Mutations in an antibody Fv against an HRDC domain-containing protein

The target was an HRDC domain-containing protein: MKVKVFQIRISEEFLTADQNAINDFLEENDVMNTNSKLIEDEMNYWSVLISYQEKKSKPVSSKAVPISEEELSEEEMIIYNKLKDWRSEKAKESQLPAYIIFHNAHLLSIAKQKPSNLEDLEQINGLGKSKTEKYGTEIIEVLENA

The starting Fv, numbered sequentially along each chain, was: VH: EVQLVESGGGLIQPGGSLRLSCVVSGFTISKEDISWIRQAPGKGLEWVSVIDPDGRAWYADSVKGRFTISRDSSQNTLYLQMNSLRAEDTAVYYCARQDLGLNAWGQGTLVTVSS VL: DIQMTQSPSPLSASVGDRVTITCQASQDIDDYLNWYQQKPGKAPKLLIHDADILQAGVPSRFSGSGSGTDFTFTISSLQPEDIATYYCQQESILPLTFGGGTKVEIK

The structures and binding effects described here, however plausible, were computed and not measured.

The first mutant, light-chain Asp50Glu, had a predicted target affinity similar to that of the starting design. In CDR-L2, the aspartate had only grazed target His106 and Gly126, whereas the longer glutamate rested against Gly126. Heavy-chain Asp99 also met target Ala105, but light-chain Glu91 lost its hydrogen bond to target His103. These changes may have cancelled out, and the starting design remained the running best.

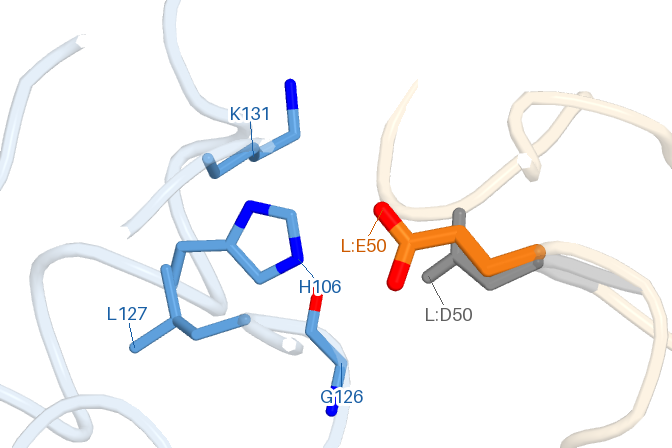
Light-chain Asp50Glu, with the old binder laid onto the new pose, shows the old side chain in gray, the new one in orange, and target His106, Gly126, Leu127 and Lys131 in blue. Each close-up shows one of several predicted models, with close polar atoms joined by dashes; the text goes by what most predictions agree on, which may be fewer bonds.

Our calculations indicated that heavy-chain Trp58Lys strongly disfavored complex formation. This CDR-H2 tryptophan had lain across target Gln95, Leu96 and Pro97 and hydrogen-bonded to the Gln95 backbone. The mutant could not be placed reliably on the target, probably because a flexible, charged lysine could not replace the broad indole face against that loop.

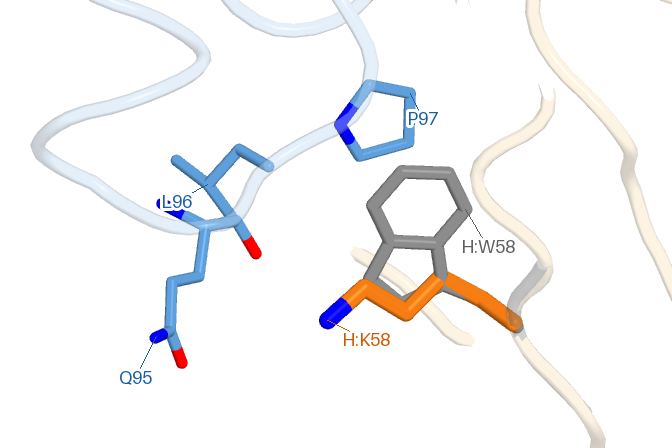
Heavy-chain Trp58Lys is laid onto the earlier design's pose beside target Gln95, Leu96 and Pro97.

I'd call heavy-chain Arg56Asp a predicted loser for binding. The arginine, also in CDR-H2, had leaned on target Ala91 and hydrogen-bonded to the backbone of target Ala91 and Leu96. With aspartate, no dependable binding orientation emerged. A carboxylate cannot donate those bonds and may have been repelled by the backbone carbonyls.

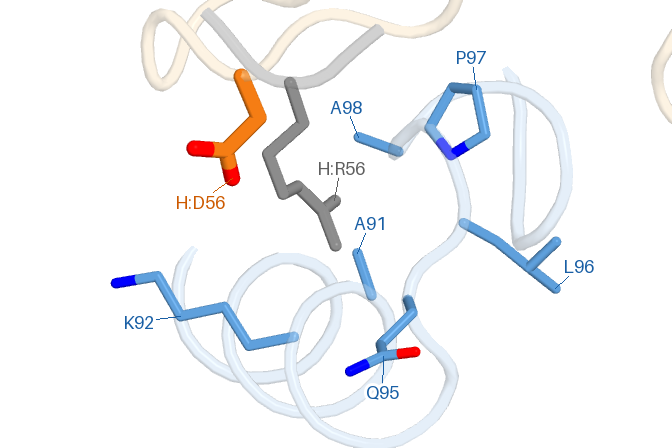
Heavy-chain Arg56Asp is shown with target Ala91, Lys92 and Gln95 through Ala98.

Introduced into this binder, heavy-chain Arg56Trp was a large setback for predicted binding. The arginine's backbone hydrogen bonds gave way to an uncertain complex, so there were no new contacts to interpret. My guess is that the rigid, bulky ring did not fit where the target helix runs into its loop.

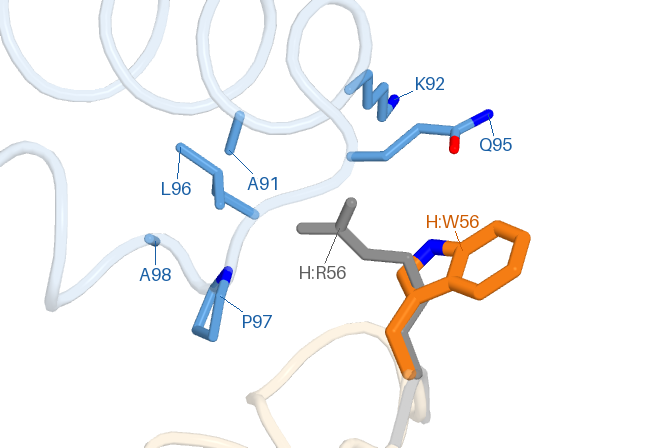
Heavy-chain Arg56Trp is overlaid on the earlier design's pose near target Ala91, Lys92 and Gln95 through Ala98.

For heavy-chain Arg56Val, computed affinity was about level with the running best. Valine made no lasting target contact, the pose shifted, and heavy-chain Trp58 lost its bond to the target Gln95 backbone. The arginine's bonds therefore seemed dispensable, suggesting that aspartate and tryptophan had suffered from the charge or bulk they introduced. Arginine stayed.

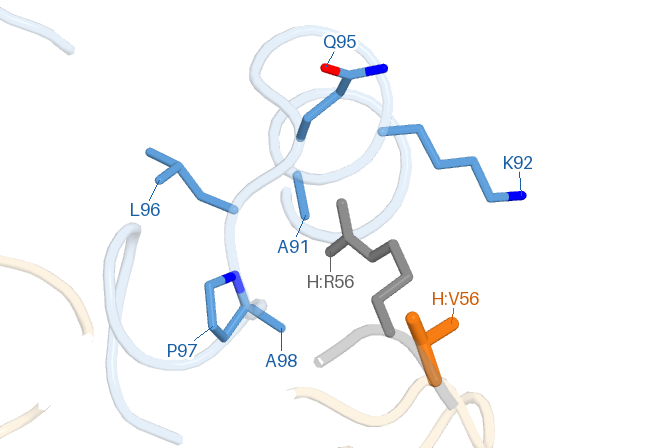
Heavy-chain Arg56Val appears with target Ala91, Lys92 and Gln95 through Ala98.

The calculations indicated that light-chain Leu96Lys strongly favored complex formation. The CDR-L3 leucine had scarcely reached target Tyr99, but lysine hydrogen-bonded to it. The Fv repositioned, bringing heavy-chain Pro53, Gln98 and Asp99 against target Ala98, His103 and Asn104, respectively, while light-chain Glu91 gave up its bond to target His103. A long hydrogen-bond donor plausibly suited the tyrosine better and helped seat the heavy-chain loops. This mutant became the running best.

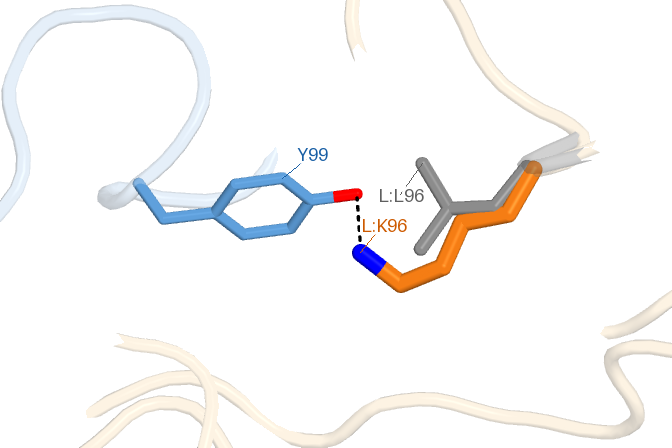
Light-chain Leu96Lys is shown beside target Tyr99, with the old binder laid onto the new pose.

On the prediction, I'd call heavy-chain Gln98Ile a winner. In CDR-H3, glutamine had touched both target Tyr99 and His103, while isoleucine kept only Tyr99. The contacts alone did not explain the gain, though a hydrophobic side chain may have been easier to bury against the aromatic ring than an amide. The mutation was carried forward with light-chain Leu96Lys.

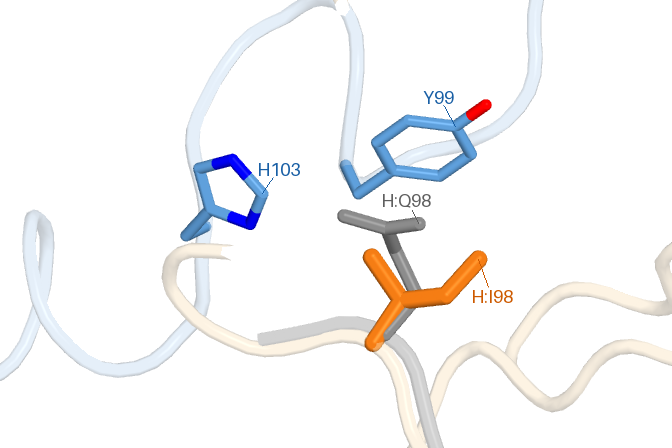
Heavy-chain Gln98Ile is drawn with target Tyr99 and His103.

Added to this binder, light-chain Ser92Asn was a neutral change for modelled binding. Both small polar residues merely brushed target Ile100 from CDR-L3, so the amide apparently found nothing new to engage. It was not kept.

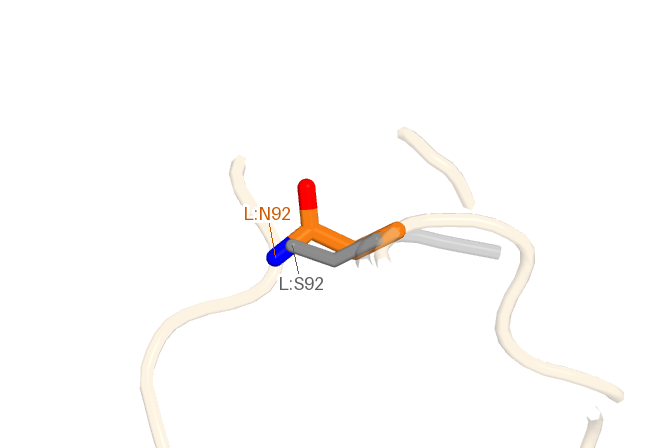
Light-chain Ser92Asn is shown with no target residue close enough to draw.

The light-chain Ser92Pro mutant had higher predicted affinity than the running best. Proline, like serine, hardly touched target Ile100, but the pose moved. Light-chain Tyr32 gained a hydrogen bond to the target Leu127 backbone, and light-chain Glu91 and Leu94 settled against target His103 and Ile100, respectively, although light-chain Lys96 lost its packing against target Tyr99. Since asparagine had made no difference, I suspect proline acted by restricting the shape of CDR-L3. It joined the running best.

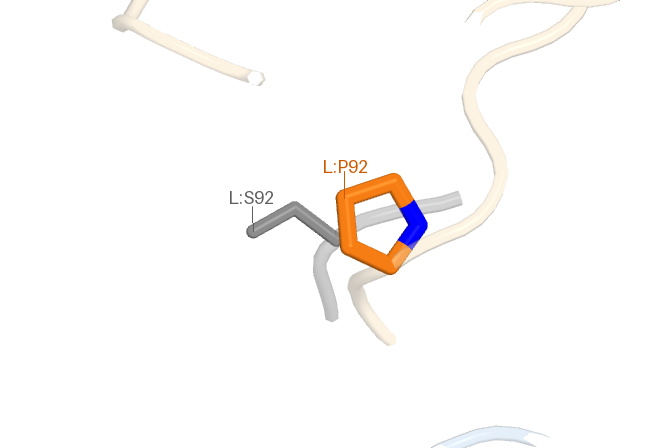
Light-chain Ser92Pro appears without target residues, none being near enough to draw.

Our modelling indicated that heavy-chain Glu32Asn was neutral toward complex formation. Either residue hydrogen-bonded from CDR-H1 to target Asn104, suggesting that this bond did not require a charge. Heavy-chain Asp52 lost its packing against target Ala98 at no evident cost, and glutamate was retained.

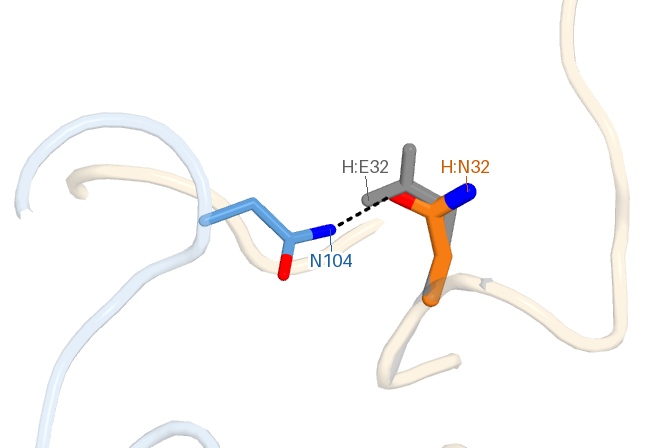
Heavy-chain Glu32Asn is shown next to target Asn104.

I'd rate light-chain Asp52Leu neutral for predicted binding. Neither residue held a stable target contact at this CDR-L2 position, so the added hydrophobic surface presumably had nothing to cover. The running best was unchanged.

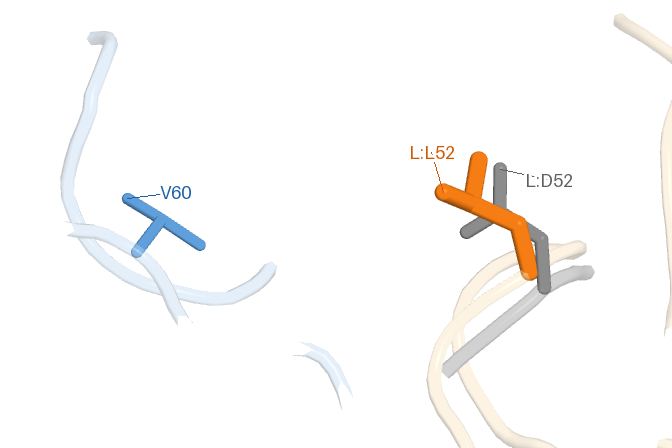
Light-chain Asp52Leu is drawn with target Val60.

In this binder, light-chain Asp31Ser made little difference to computed binding. The CDR-L1 aspartate had rested against target Lys56 and formed a salt bridge with it, while serine made no persistent contact. Salt bridges to flexible loop lysines often barely repay the cost of shedding water, which may have applied here. Aspartate stayed.

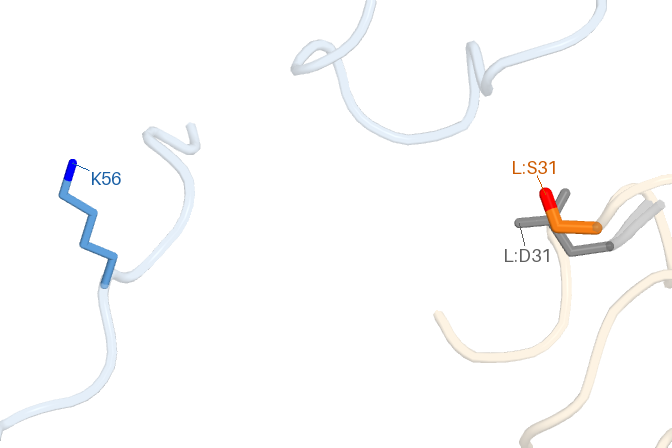
Light-chain Asp31Ser appears alongside target Lys56.

With light-chain Leu94Ile, expected affinity was similar to that of the running best. Leucine in CDR-L3 had contacted target Pro97 and Ile100, whereas isoleucine reached only Pro97. An aliphatic group against the proline seemed sufficient, but the mutation was not adopted.

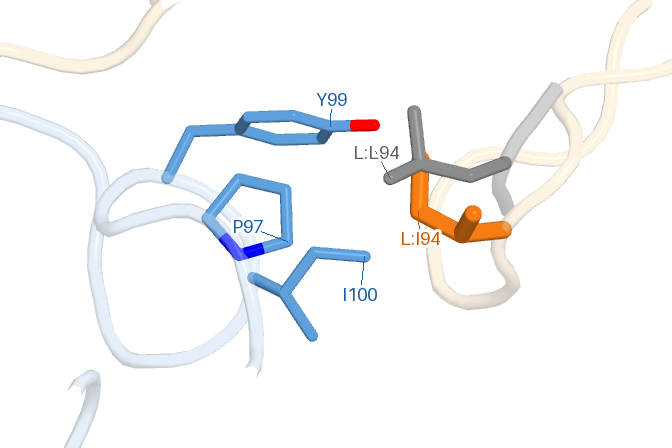
Light-chain Leu94Ile is shown with target Pro97, Tyr99 and Ile100.

By our calculations, heavy-chain Glu32Asp neither favored nor disfavored complex formation. Like asparagine, aspartate preserved the hydrogen bond to target Asn104 while heavy-chain Asp52 lost its packing against target Ala98. The site apparently tolerated a shorter polar side chain, charged or not, and glutamate again remained.

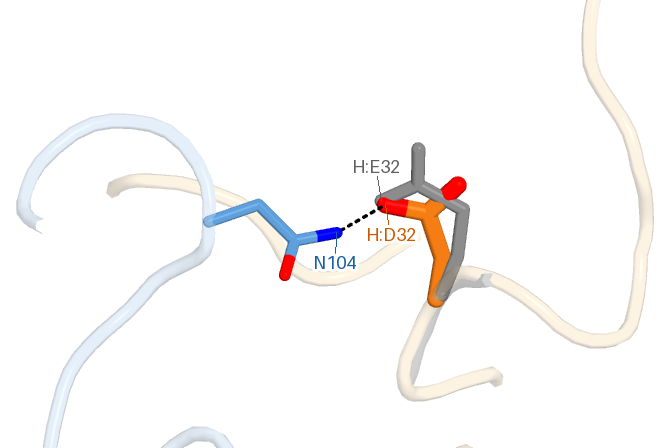
Heavy-chain Glu32Asp is drawn beside target Asn104.

I'd call light-chain Ala56Asp neutral for modelled binding. Alanine in CDR-L2 had no consistent target contact, and aspartate only skimmed target Ala64, while light-chain Asp50 lost its packing against target Gly126. The position was probably too peripheral to matter much, and the mutation was dropped.

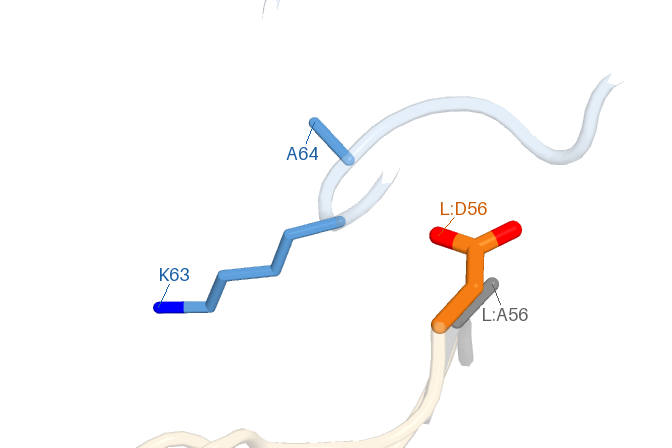
Light-chain Ala56Asp is shown with target Lys63 and Ala64.

The overall best design combined heavy-chain Gln98Ile with light-chain Ser92Pro/Leu96Lys. Its interface was modelled with confidence, and it was predicted to bind far better than the start. Its sequence was: VH: EVQLVESGGGLIQPGGSLRLSCVVSGFTISKEDISWIRQAPGKGLEWVSVIDPDGRAWYADSVKGRFTISRDSSQNTLYLQMNSLRAEDTAVYYCARIDLGLNAWGQGTLVTVSS VL: DIQMTQSPSPLSASVGDRVTITCQASQDIDDYLNWYQQKPGKAPKLLIHDADILQAGVPSRFSGSGSGTDFTFTISSLQPEDIATYYCQQEPILPKTFGGGTKVEIK

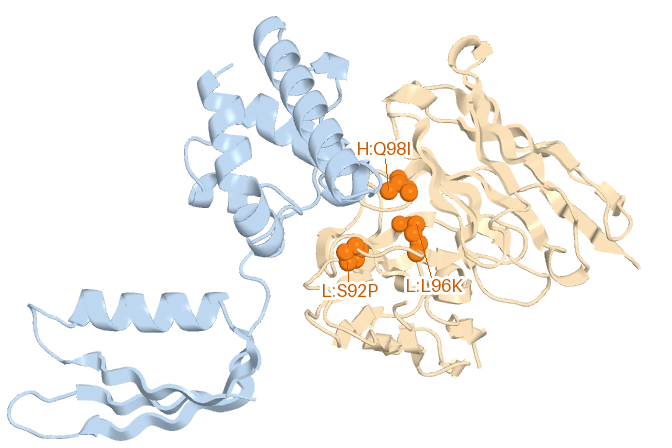
The whole final complex shows the target in pale blue and the binder in pale orange, with side chains that differ from the start as orange spheres.

The predictions favored a binder built around the target stretch from Gln95 to His106, especially Tyr99. That tyrosine was best served by a long hydrogen-bond donor, light-chain Lys96, and a hydrophobic neighbor, heavy-chain Ile98, with heavy-chain Asp33 and light-chain Glu91 also against it. Light-chain Pro92 appeared to help through loop shape. Around target Pro97, the models preferred the aromatic heavy-chain Trp58 and accepted leucine or isoleucine at light-chain 94, while each polar residue tried at heavy-chain 32 could bond to target Asn104. Heavy-chain Asp99 and Leu100 covered target His103 through His106, and light-chain Tyr32 held the target Leu127 backbone, though these positions were never varied.

The predictions argued against lysine at heavy-chain 58 and against an acid or a bulky ring at heavy-chain 56, where arginine or valine served. They offered little reward for the mutations tried at light-chain 31, 50, 52 and 56, and favored instead a good chemical match to target Tyr99 with well-shaped loops around it.